Fitting a minibinder to an SMI1/KNR4 family protein

A patch of tyrosine and tryptophan rings mixed with acidic side chains poses an awkward chemical problem. A binder has to cover the rings closely while leaving the charged and polar groups among them with either water or a new partner. That is the situation on this target, an SMI1/KNR4 family protein from Actinomycetes.

The target sequence is: MVKFQYLRSGIYVEHGREYQEGVDLATVSQVDLRWYYFLSDLSFTVDGVELAPPWSWTPVLDFLWSIQAVPAYMERGECFRLGFTENDDLIVFTPEAGKVRISCAYCTVEEVAEAVCDISELRDAWVAFRDAVLTELCEEYPQLAANPVLDELQL

The starting binder, 88 residues long, is: MKAYDKLSEENKEKVIAIIKKIDKHTDSVIEKEGKVDAETQMEIKGRVKMLVFMLGAEAGISSSTSEKLADEILKVVAKKFGLSELLH

The two are predicted to dock like this:
């Protein structure tokens, strides 16, 4: 079972609200939405194996943008590498006959985490997560719903 | 670098550390792929902005100053590597 979750709390959320007071989220750039405003504590589990980074500053919208590409890469037989830190830590998605092998190593964690799921399981979990994130963020920031950049997150 | 010059010595060291991280990442991309395409430049821009935002939150630097710092860092990186998309 593939599951994504996020929690927005702490100093990065509060500092982000300060930045947003003078900004119309309906018009901000993709760069700002992906890497600047919505840092979070992520959970990404496959059959109970935690694959998300262990820190509280992972940009949730960049994660959504990046993961949406993975099913197509797997169907083409191509590896996909996702970096979301200031160093070389990453998650690697490797195609395996209709499935996806997901492996990650973080410099602050001694063990490599790895799991396998169906491509369809990853896609379905991504859709559910996208809908939850966008609903919650647009409820908190109604102007965000009008930003055309969000149309890139497949509906 | 006007916003940089006004920082404490401790925060100047943190900005230098940010630039070194971005330099190392950019060098790694060039070594692996031979160039830094427009999509990678967008990622580098996002990483610079994110790292400066985190410094601002941790050090109590205002959002206005943090944005100026990010712009100053992007100019340095863009000149060093010839990356024009960082300045959009």
């Amino acid at each position: 079972m593939v599951k994504f979750q996020y929690l927005r709390s702490g100093i990065y959320v509060e500092h982000g609200r300060e930045y947003q007071e003078g900004v119309d989220l309906a018009t901000v750039s993709q760069v700002d939405l992906r890497w600047y405003y919505f840092l979070s504590d992520l959970s990404f589990t496959v059959d109970g194996v935690e694959l998300a980074p262990p820190w509280s500053w992972t940009p949730v919208l960049d994660f959504l943008w990046s993961i949406q590409a993975v099913p197509a890469y797997m169907e083409r037989g191509e590896c996909f590498r996702l970096g979301f830190t200031e160093n070389d830590d990453l998650i690697v998605f490797t195609p395996e006959a209709g499935k996806v092998r997901i492996s990650c190593a973080y410099c602050t964690v001694e063990e490599v985490a790895e799991a396998v799921c169906d491509i369809s399981e990853l896609r379905d979990a991504w859709v559910a997560f996208r809908d939850a994130v966008l609903t919650e963020l647009c409820e908190e920031y109604p102007q965000l719903a009008a930003n055309p950049v969000l149309d890139e997150l497949q509906l | 670098m006007k916003a940089y010059d006004k920082l404490s010595e401790e925060n100047k060291e943190k900005v230098i550390a940010i630039i070194k991280k971005i330099d190392k990442h950019t060098d790694s991309v060039i070594e692996k792929e031979g160039k830094v395409d427009a999509e990678t430049q967008m990622e580098i821009k996002g990483r610079v902005k994110m790292l400066v935002f985190m410094l601002g939150a941790e050090a109590g630097i205002s959002s206005s100053t943090s944005e100026k710092l990010a712009d100053e860092i992007l100019k340095v990186v863009a000149k060093k590597f010839g990356l024009s998309e960082l300045l959009h």

Every structure and change in binding described here is a computed prediction, unconfirmed by measurement.

At the start, the binder's third helix supplies most of the interface, laying Met50, Phe53, Met54 and Ala57 against the target's aromatic residues. The binder's Lys21 and Lys49 form salt bridges with the target's Glu86 and Asp32, respectively, and its fourth helix meets the target's Tyr19. Each round makes one replacement in the best binder so far, called the reference.

Does changing serine 66 to glycine undermine what the starting design does well? No, predicted binding improves, and this becomes the reference. Ser66, on the binder's fourth helix, hydrogen bonds to the target's Tyr19, whereas glycine only grazes it. In exchange, the binder's Ser63 gains packing and a backbone hydrogen bond with the target's Glu18, and the binder's Glu67 settles against Tyr19. Removing the side chain may let this helix sit more snugly.

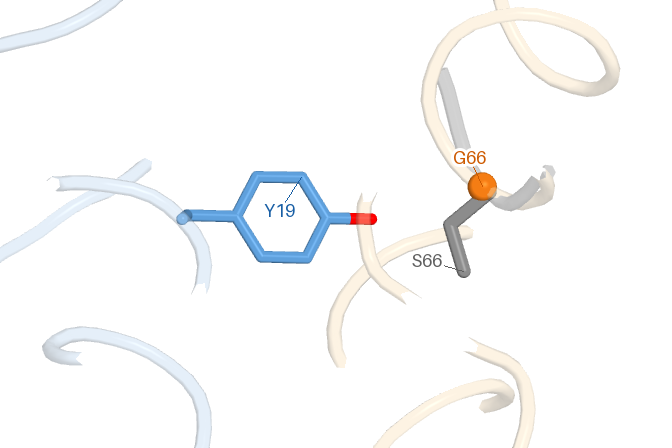
Serine 66 to glycine near the target's Tyr19, with the old side chain in gray, the replacement in orange and the target in blue. These views use one predicted model apiece and draw its polar contacts as dashes; some don't hold up in repeat predictions, and the text doesn't count them.

Does replacing leucine 51 with glutamate make a better binder? No, predicted binding is far worse. Leu51, on the binder's third helix, has no steady contact with the target, yet the variant cannot be placed reliably on the site. A charge here may disturb the binder's own packing or repel the target's nearby Glu86.

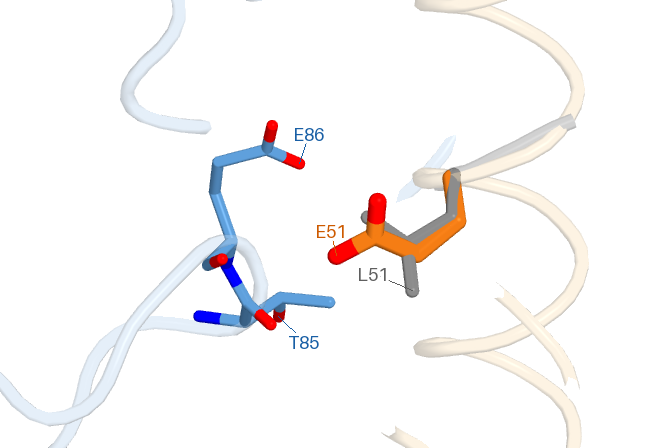
Leucine 51 to glutamate, overlaid on the reference pose near the target's Thr85 and Glu86.

Is binding better or worse after changing glutamate 67 to aspartate? Neither: the predictions are about equal, so the reference stays. From the fourth helix, the binder's Glu67 rests against the target's Tyr19 and Tyr36 and hydrogen bonds to the latter. The shorter aspartate keeps that bond but gives up the packing, which suggests that glutamate's packing adds little.

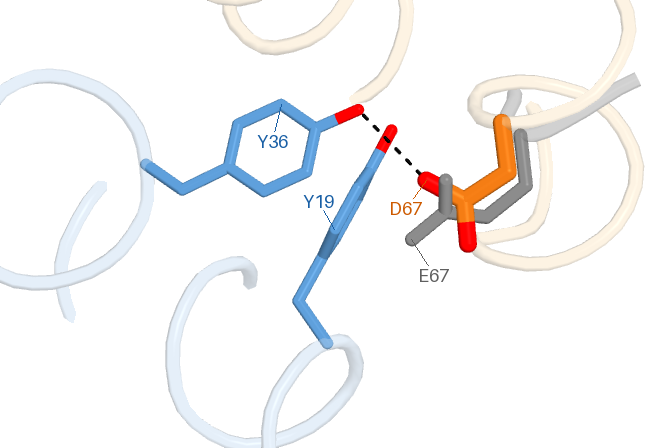
Glutamate 67 to aspartate beside the target's Tyr19 and Tyr36.

Can the glutamate 43 to lysine variant out-bind the reference? No, it is predicted to tie, and is not kept. Both side chains reach from the third helix to lie against the target's Trp35. Since reversing the charge makes so little difference, the contact probably relies on the hydrocarbon stem that each provides.

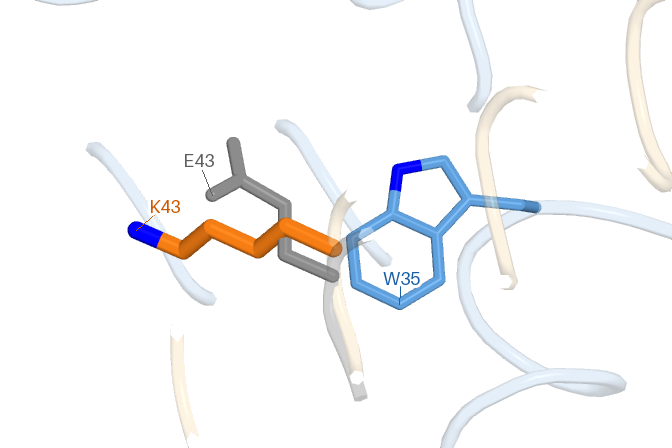
Glutamate 43 to lysine beside the target's Trp35.

True or false: changing methionine 42 to leucine boosts affinity? False; modelled affinity stays level, and methionine remains. Met42, on the binder's third helix, touches the target's Gln30 and Val31. Leucine keeps only Val31, and the binder's Glu43 also slips off the target's Trp35. This part of the interface seems able to spare some packing.

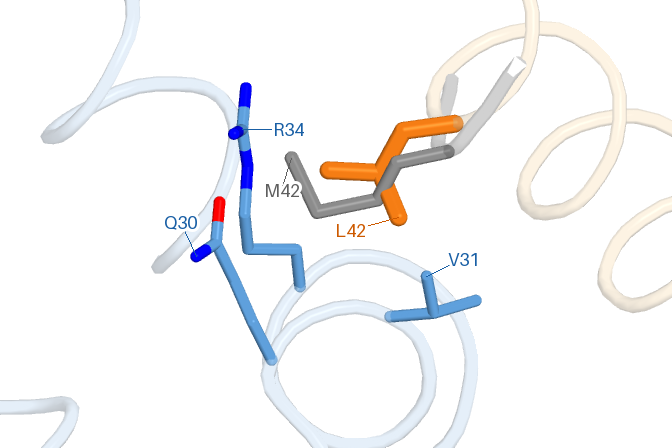
Methionine 42 to leucine with the target's Gln30, Val31 and Arg34.

Which binds more strongly, the phenylalanine 53 to tyrosine variant or the reference? The reference, by a wide predicted margin. The binder's Phe53 nestles among the target's Tyr12, His15, Gly16, Tyr19, Tyr36 and Leu39. Tyrosine adds hydrogen bonds to the backbone of Tyr12 and Gly16 but loses Tyr19. The binder's Ser63 and Glu67 also let go of the target's Glu18 and Tyr19, respectively. Making room for the hydroxyl apparently costs more than its new bonds repay.

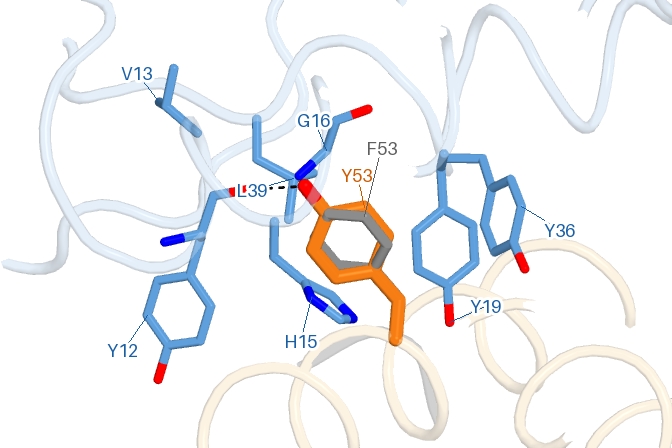
Phenylalanine 53 to tyrosine among the target's Tyr12, His15, Gly16, Tyr19, Tyr36 and Leu39.

Does changing arginine 47 to leucine undermine the reference? Yes, predicted binding falls sharply. Arg47, on the binder's third helix, lies against the target's Thr85, and with leucine no dependable bound arrangement emerges. Thr85 belongs to a loop that also carries the acidic Glu86, a setting likely to suit a long, positive hydrogen bond donor better than a shorter hydrocarbon.

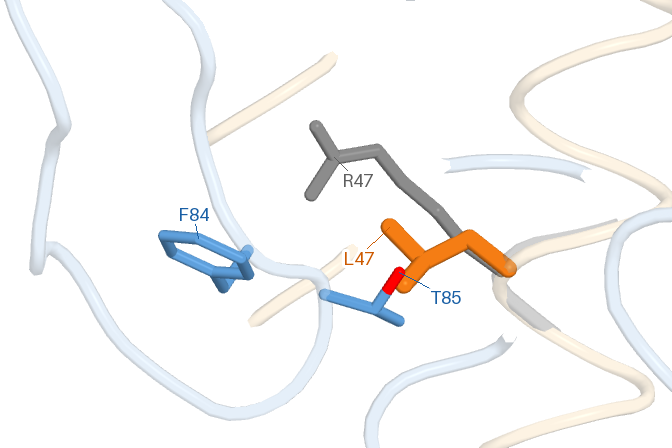
Arginine 47 to leucine, overlaid on the reference pose near the target's Phe84 and Thr85.

Does swapping leucine 51 for methionine improve binding? No, the variant is predicted to bind worse. Neither side chain keeps a steady hold on the target, so the contacts do not explain the loss. Taken with the glutamate result, it hints that leucine's shape helps support the binder's own structure.

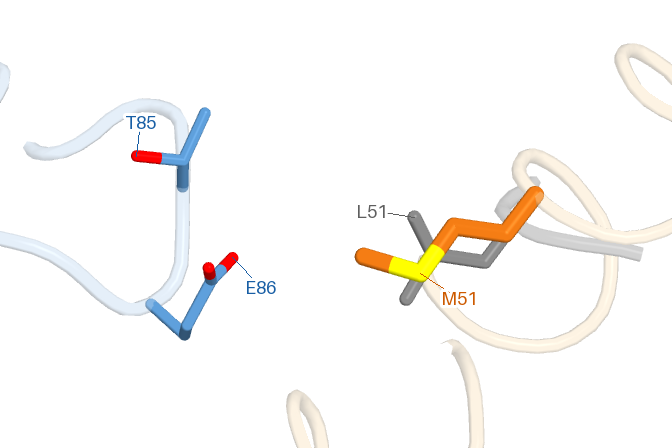
Leucine 51 to methionine near the target's Thr85 and Glu86.

Is the binder better or worse for changing alanine 57 to tyrosine? Worse, by prediction. The binder's Ala57 fits against the target's Ile11, Tyr12 and His15, and its backbone hydrogen bonds to His15. Tyrosine keeps those neighbours but loses the bond, while the binder's Lys49 comes off the target's Tyr36 and its Ser63 off the target's Glu18. The large ring may prop the helices apart.

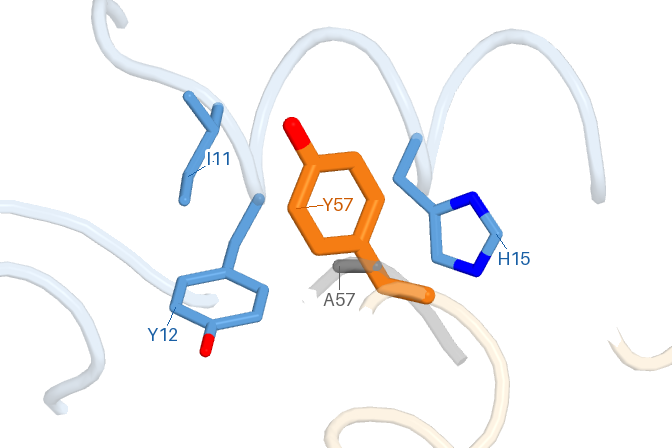
Alanine 57 to tyrosine with the target's Ile11, Tyr12 and His15.

Can the methionine 54 to alanine variant out-bind the reference? No, it is predicted to fall far short. The binder's Met54 spans the target's Tyr12, Leu39 and Trp57. Alanine scarcely reaches the rings and misses the leucine, and the binder's Ser63 loses its backbone hydrogen bond to the target's Glu18. A lone methyl group probably leaves this hydrophobic space underfilled.

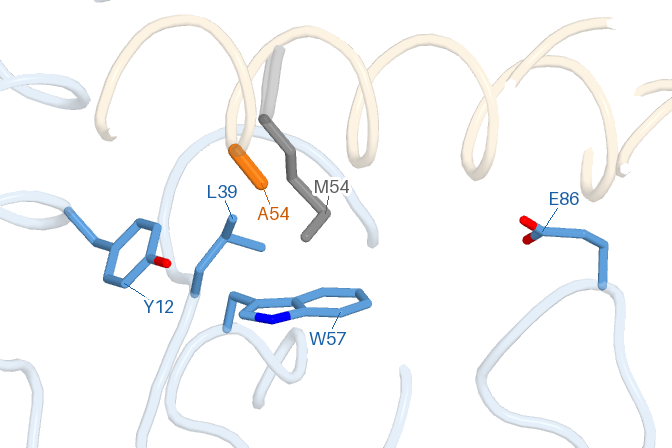
Methionine 54 to alanine with the target's Tyr12, Leu39, Trp57 and Glu86.

True or false: changing glutamate 67 to lysine raises affinity? True, predicted affinity goes up, and Lys67 joins Gly66 in the reference. Lysine gives up glutamate's contacts with the target's Tyr36, stays against the target's Tyr19 and hydrogen bonds to that residue's backbone. Elsewhere, the binder's Arg47 gains a hydrogen bond to the target's Thr85. Lysine can donate to a backbone carbonyl, as charged glutamate and aspartate cannot, and its positive charge may also suit this acidic target.

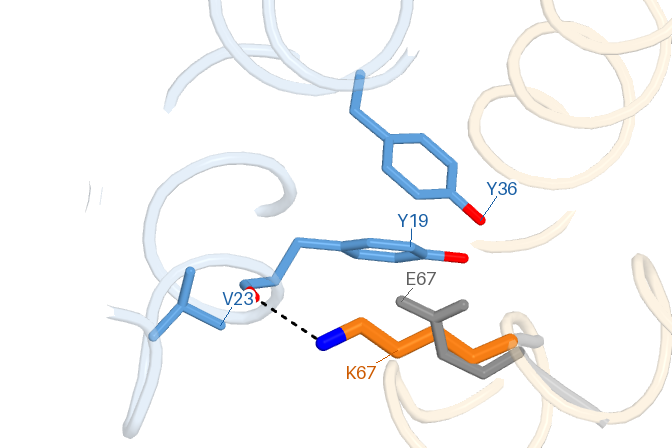
Glutamate 67 to lysine with the target's Tyr19, Val23 and Tyr36.

Which holds the target more tightly, the methionine 54 to tyrosine variant or the new reference? The reference is predicted to be far stronger. Tyrosine touches the target's Tyr12 and Trp57, just as methionine does. However, the binder's Arg47 loses its hydrogen bond to the target's Thr85, and its Ser63 bonds differently to the target's Glu18. These modest changes do not fully explain the drop; a rigid ring with a polar tip may simply fit badly.

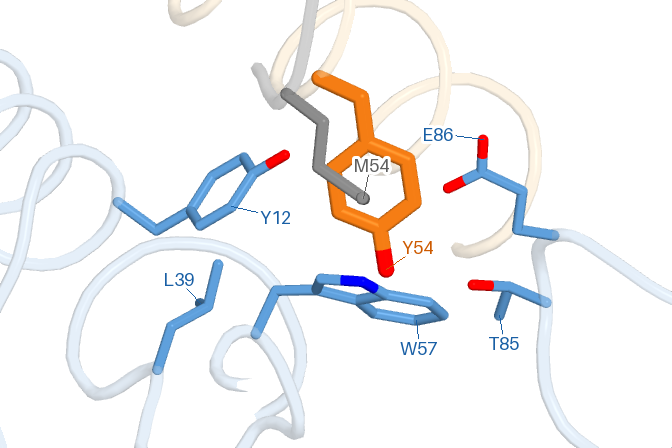
Methionine 54 to tyrosine with the target's Tyr12, Leu39, Trp57, Thr85 and Glu86.

Does changing lysine 21 to glutamate undercut the reference? Yes, the predicted loss is large. Lys21 reaches from the binder's second helix to form a salt bridge with the target's Glu86. Glutamate hardly meets that residue, and the hydrogen bond from the binder's Arg47 to the target's Thr85 disappears too. Turning an attraction into a repulsion is the likely cause.

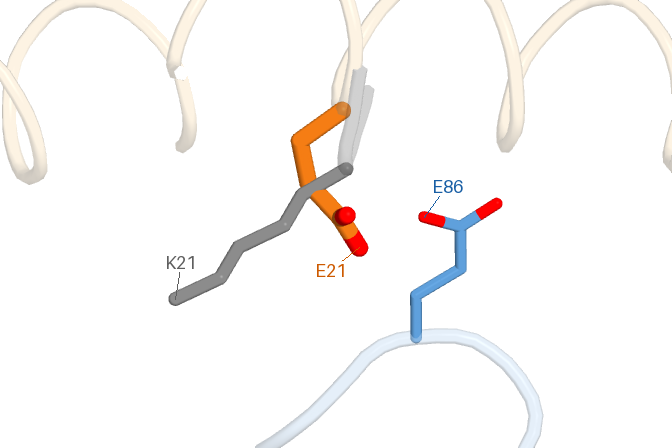
Lysine 21 to glutamate near the target's Glu86.

Does replacing leucine 74 with isoleucine help binding? No, computed binding stays about the same, and leucine is retained. This position on the binder's fourth helix makes no lasting contact with the target in either form, and it seems to tolerate a small change in hydrophobic shape.

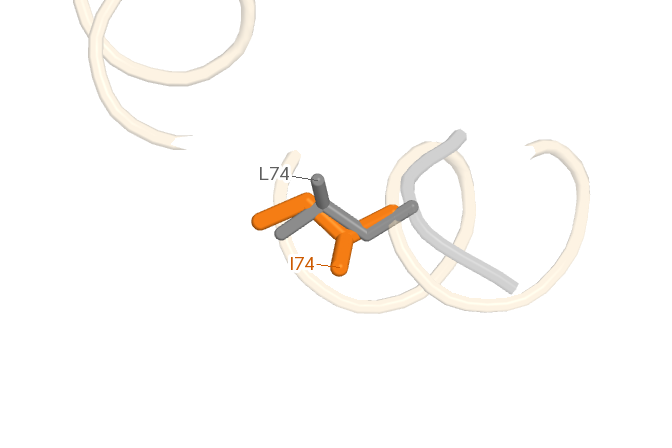
Leucine 74 to isoleucine, with no target residue close enough to draw.

Does changing phenylalanine 53 to arginine leave binding better or worse? Far worse, according to the prediction. Phenylalanine occupies the pocket lined by the target's Tyr12, Tyr19, Tyr36 and Leu39, while the arginine variant yields no trustworthy complex to inspect. Burying a charge there is probably costly. With tyrosine also faring poorly, the pocket appears to prefer a plain nonpolar ring.

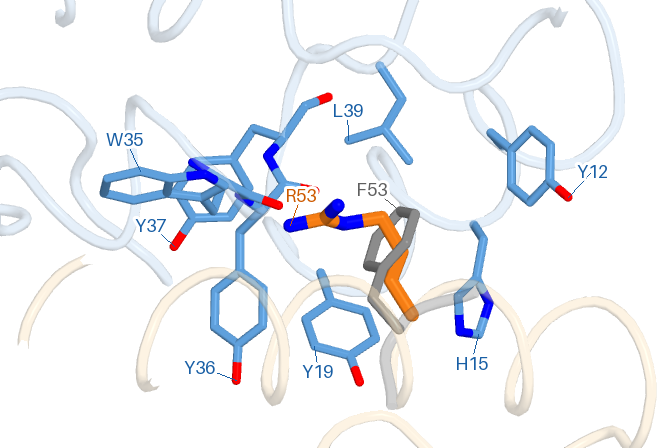
Phenylalanine 53 to arginine, overlaid on the reference pose among the target's Tyr12, His15, Tyr19, Tyr36 and Leu39.

Can the alanine 57 to lysine variant out-bind the reference? No, its modelled binding is much weaker. Lysine keeps alanine's contacts with the target's Tyr12 and His15, including the backbone hydrogen bond, but loses Ile11, and the binder shifts on the site. Its Arg47 leaves the target's Thr85, and its Met50 leaves the target's Trp35. Crowding at one spot seems to unsettle contacts several turns along the helix.

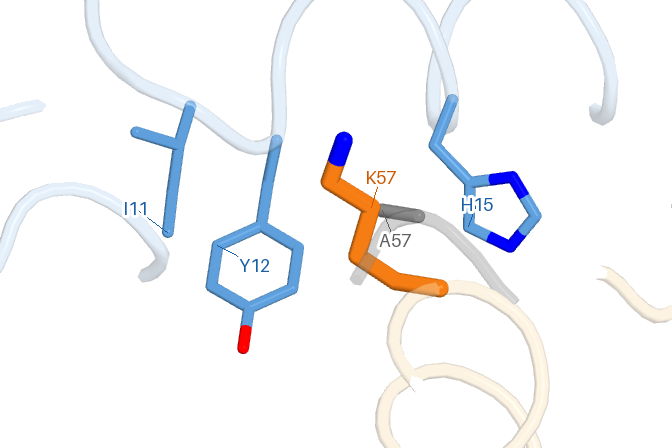
Alanine 57 to lysine with the target's Ile11, Tyr12 and His15.

True or false: changing alanine 57 to leucine increases affinity? False; predicted affinity drops steeply. Leucine preserves alanine's contacts, and new ones appear, including the binder's Lys49 against the target's Val31. But the binder's Phe53 loses the target's Tyr12 and Tyr36, and its Arg47 no longer hydrogen bonds to the target's Thr85. Aromatic, charged and aliphatic replacements all lose to alanine, which points to size as the shared problem.

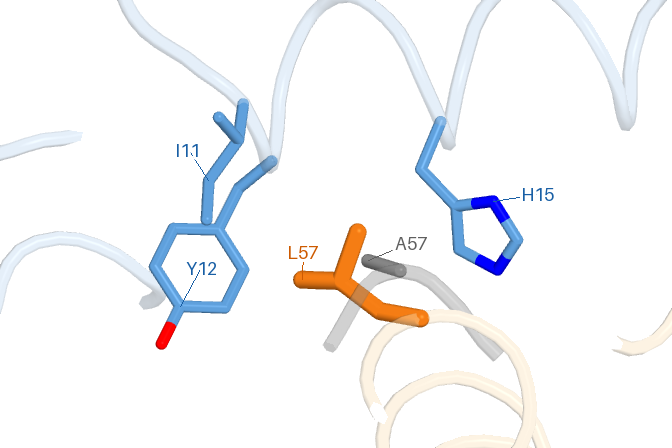
Alanine 57 to leucine with the target's Ile11, Tyr12 and His15.

Which binds more strongly, the methionine 54 to isoleucine variant or the reference? The variant is predicted to be stronger, and it becomes the reference. Isoleucine keeps methionine's contact with the target's Trp57 but leaves Tyr12, which the binder's Glu58 now leans against. The binder's Lys67 gains packing with the target's Tyr36, and its Ser63 adds a hydrogen bond to the backbone of the target's Glu18. Meanwhile, the binder's Arg47 and Ala57 lose the target's Thr85 and Ile11, respectively, so those contacts look dispensable. Isoleucine may supply the bulk that alanine lacks in a more compact shape than methionine or tyrosine.

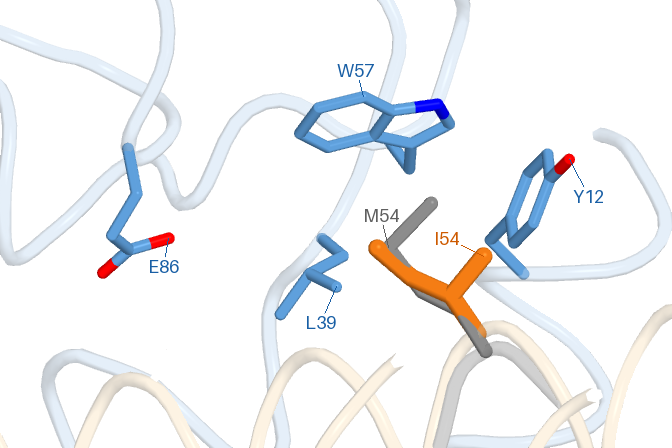
Methionine 54 to isoleucine with the target's Tyr12, Leu39, Trp57 and Glu86.

The best design overall combines serine 66 to glycine, glutamate 67 to lysine and methionine 54 to isoleucine. It is predicted to bind far better than the starting design, and its interface is modelled with confidence.

Its sequence is: MKAYDKLSEENKEKVIAIIKKIDKHTDSVIEKEGKVDAETQMEIKGRVKMLVFILGAEAGISSSTGKKLADEILKVVAKKFGLSELLH

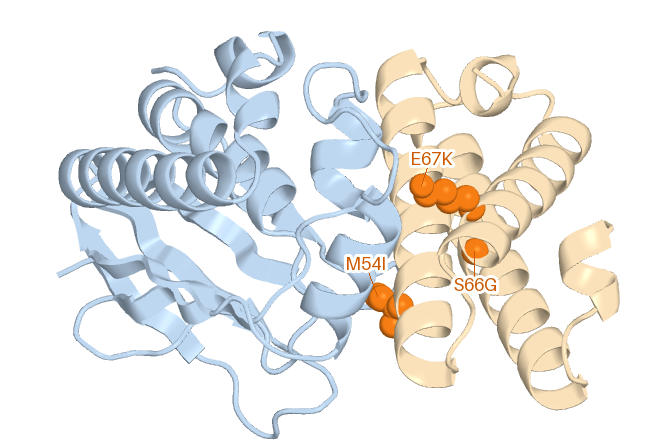
The whole final complex, with the target in pale blue, the binder in pale orange and the side chains that differ from the start as orange spheres.

Against this target, the predictions favor a closely fitted nonpolar face on the binder's third helix. That means phenylalanine at 53 for the tyrosine-lined pocket, isoleucine at 54 against the target's Trp57, and a small alanine at 57 beside the target's His15. The binder's Met50 covers the target's Trp35, Trp57 and Pro59, though no round tests it.

Around that face, they favor well-placed positive side chains. In the final model, the binder's Arg47 hydrogen bonds to the backbone of the target's Gly83 and Phe84, its Lys67 does the same with the target's Tyr19, and its untested Lys49 pairs with the target's Asp32. Lysine is also preferred to glutamate at binder position 21, although its salt bridge is not among the final contacts. Glycine at 66 appears to help the binder's Ser63 reach the target's Glu18.

Binder positions 42, 43 and 74 tolerate the replacements tried, whereas Leu51 is best left alone despite having no steady target contact. For predicted binding, the things to avoid are added polarity at 53, a tiny side chain or a bulky ring at 54, extra size at 57, leucine at 47 and a negative charge at 21.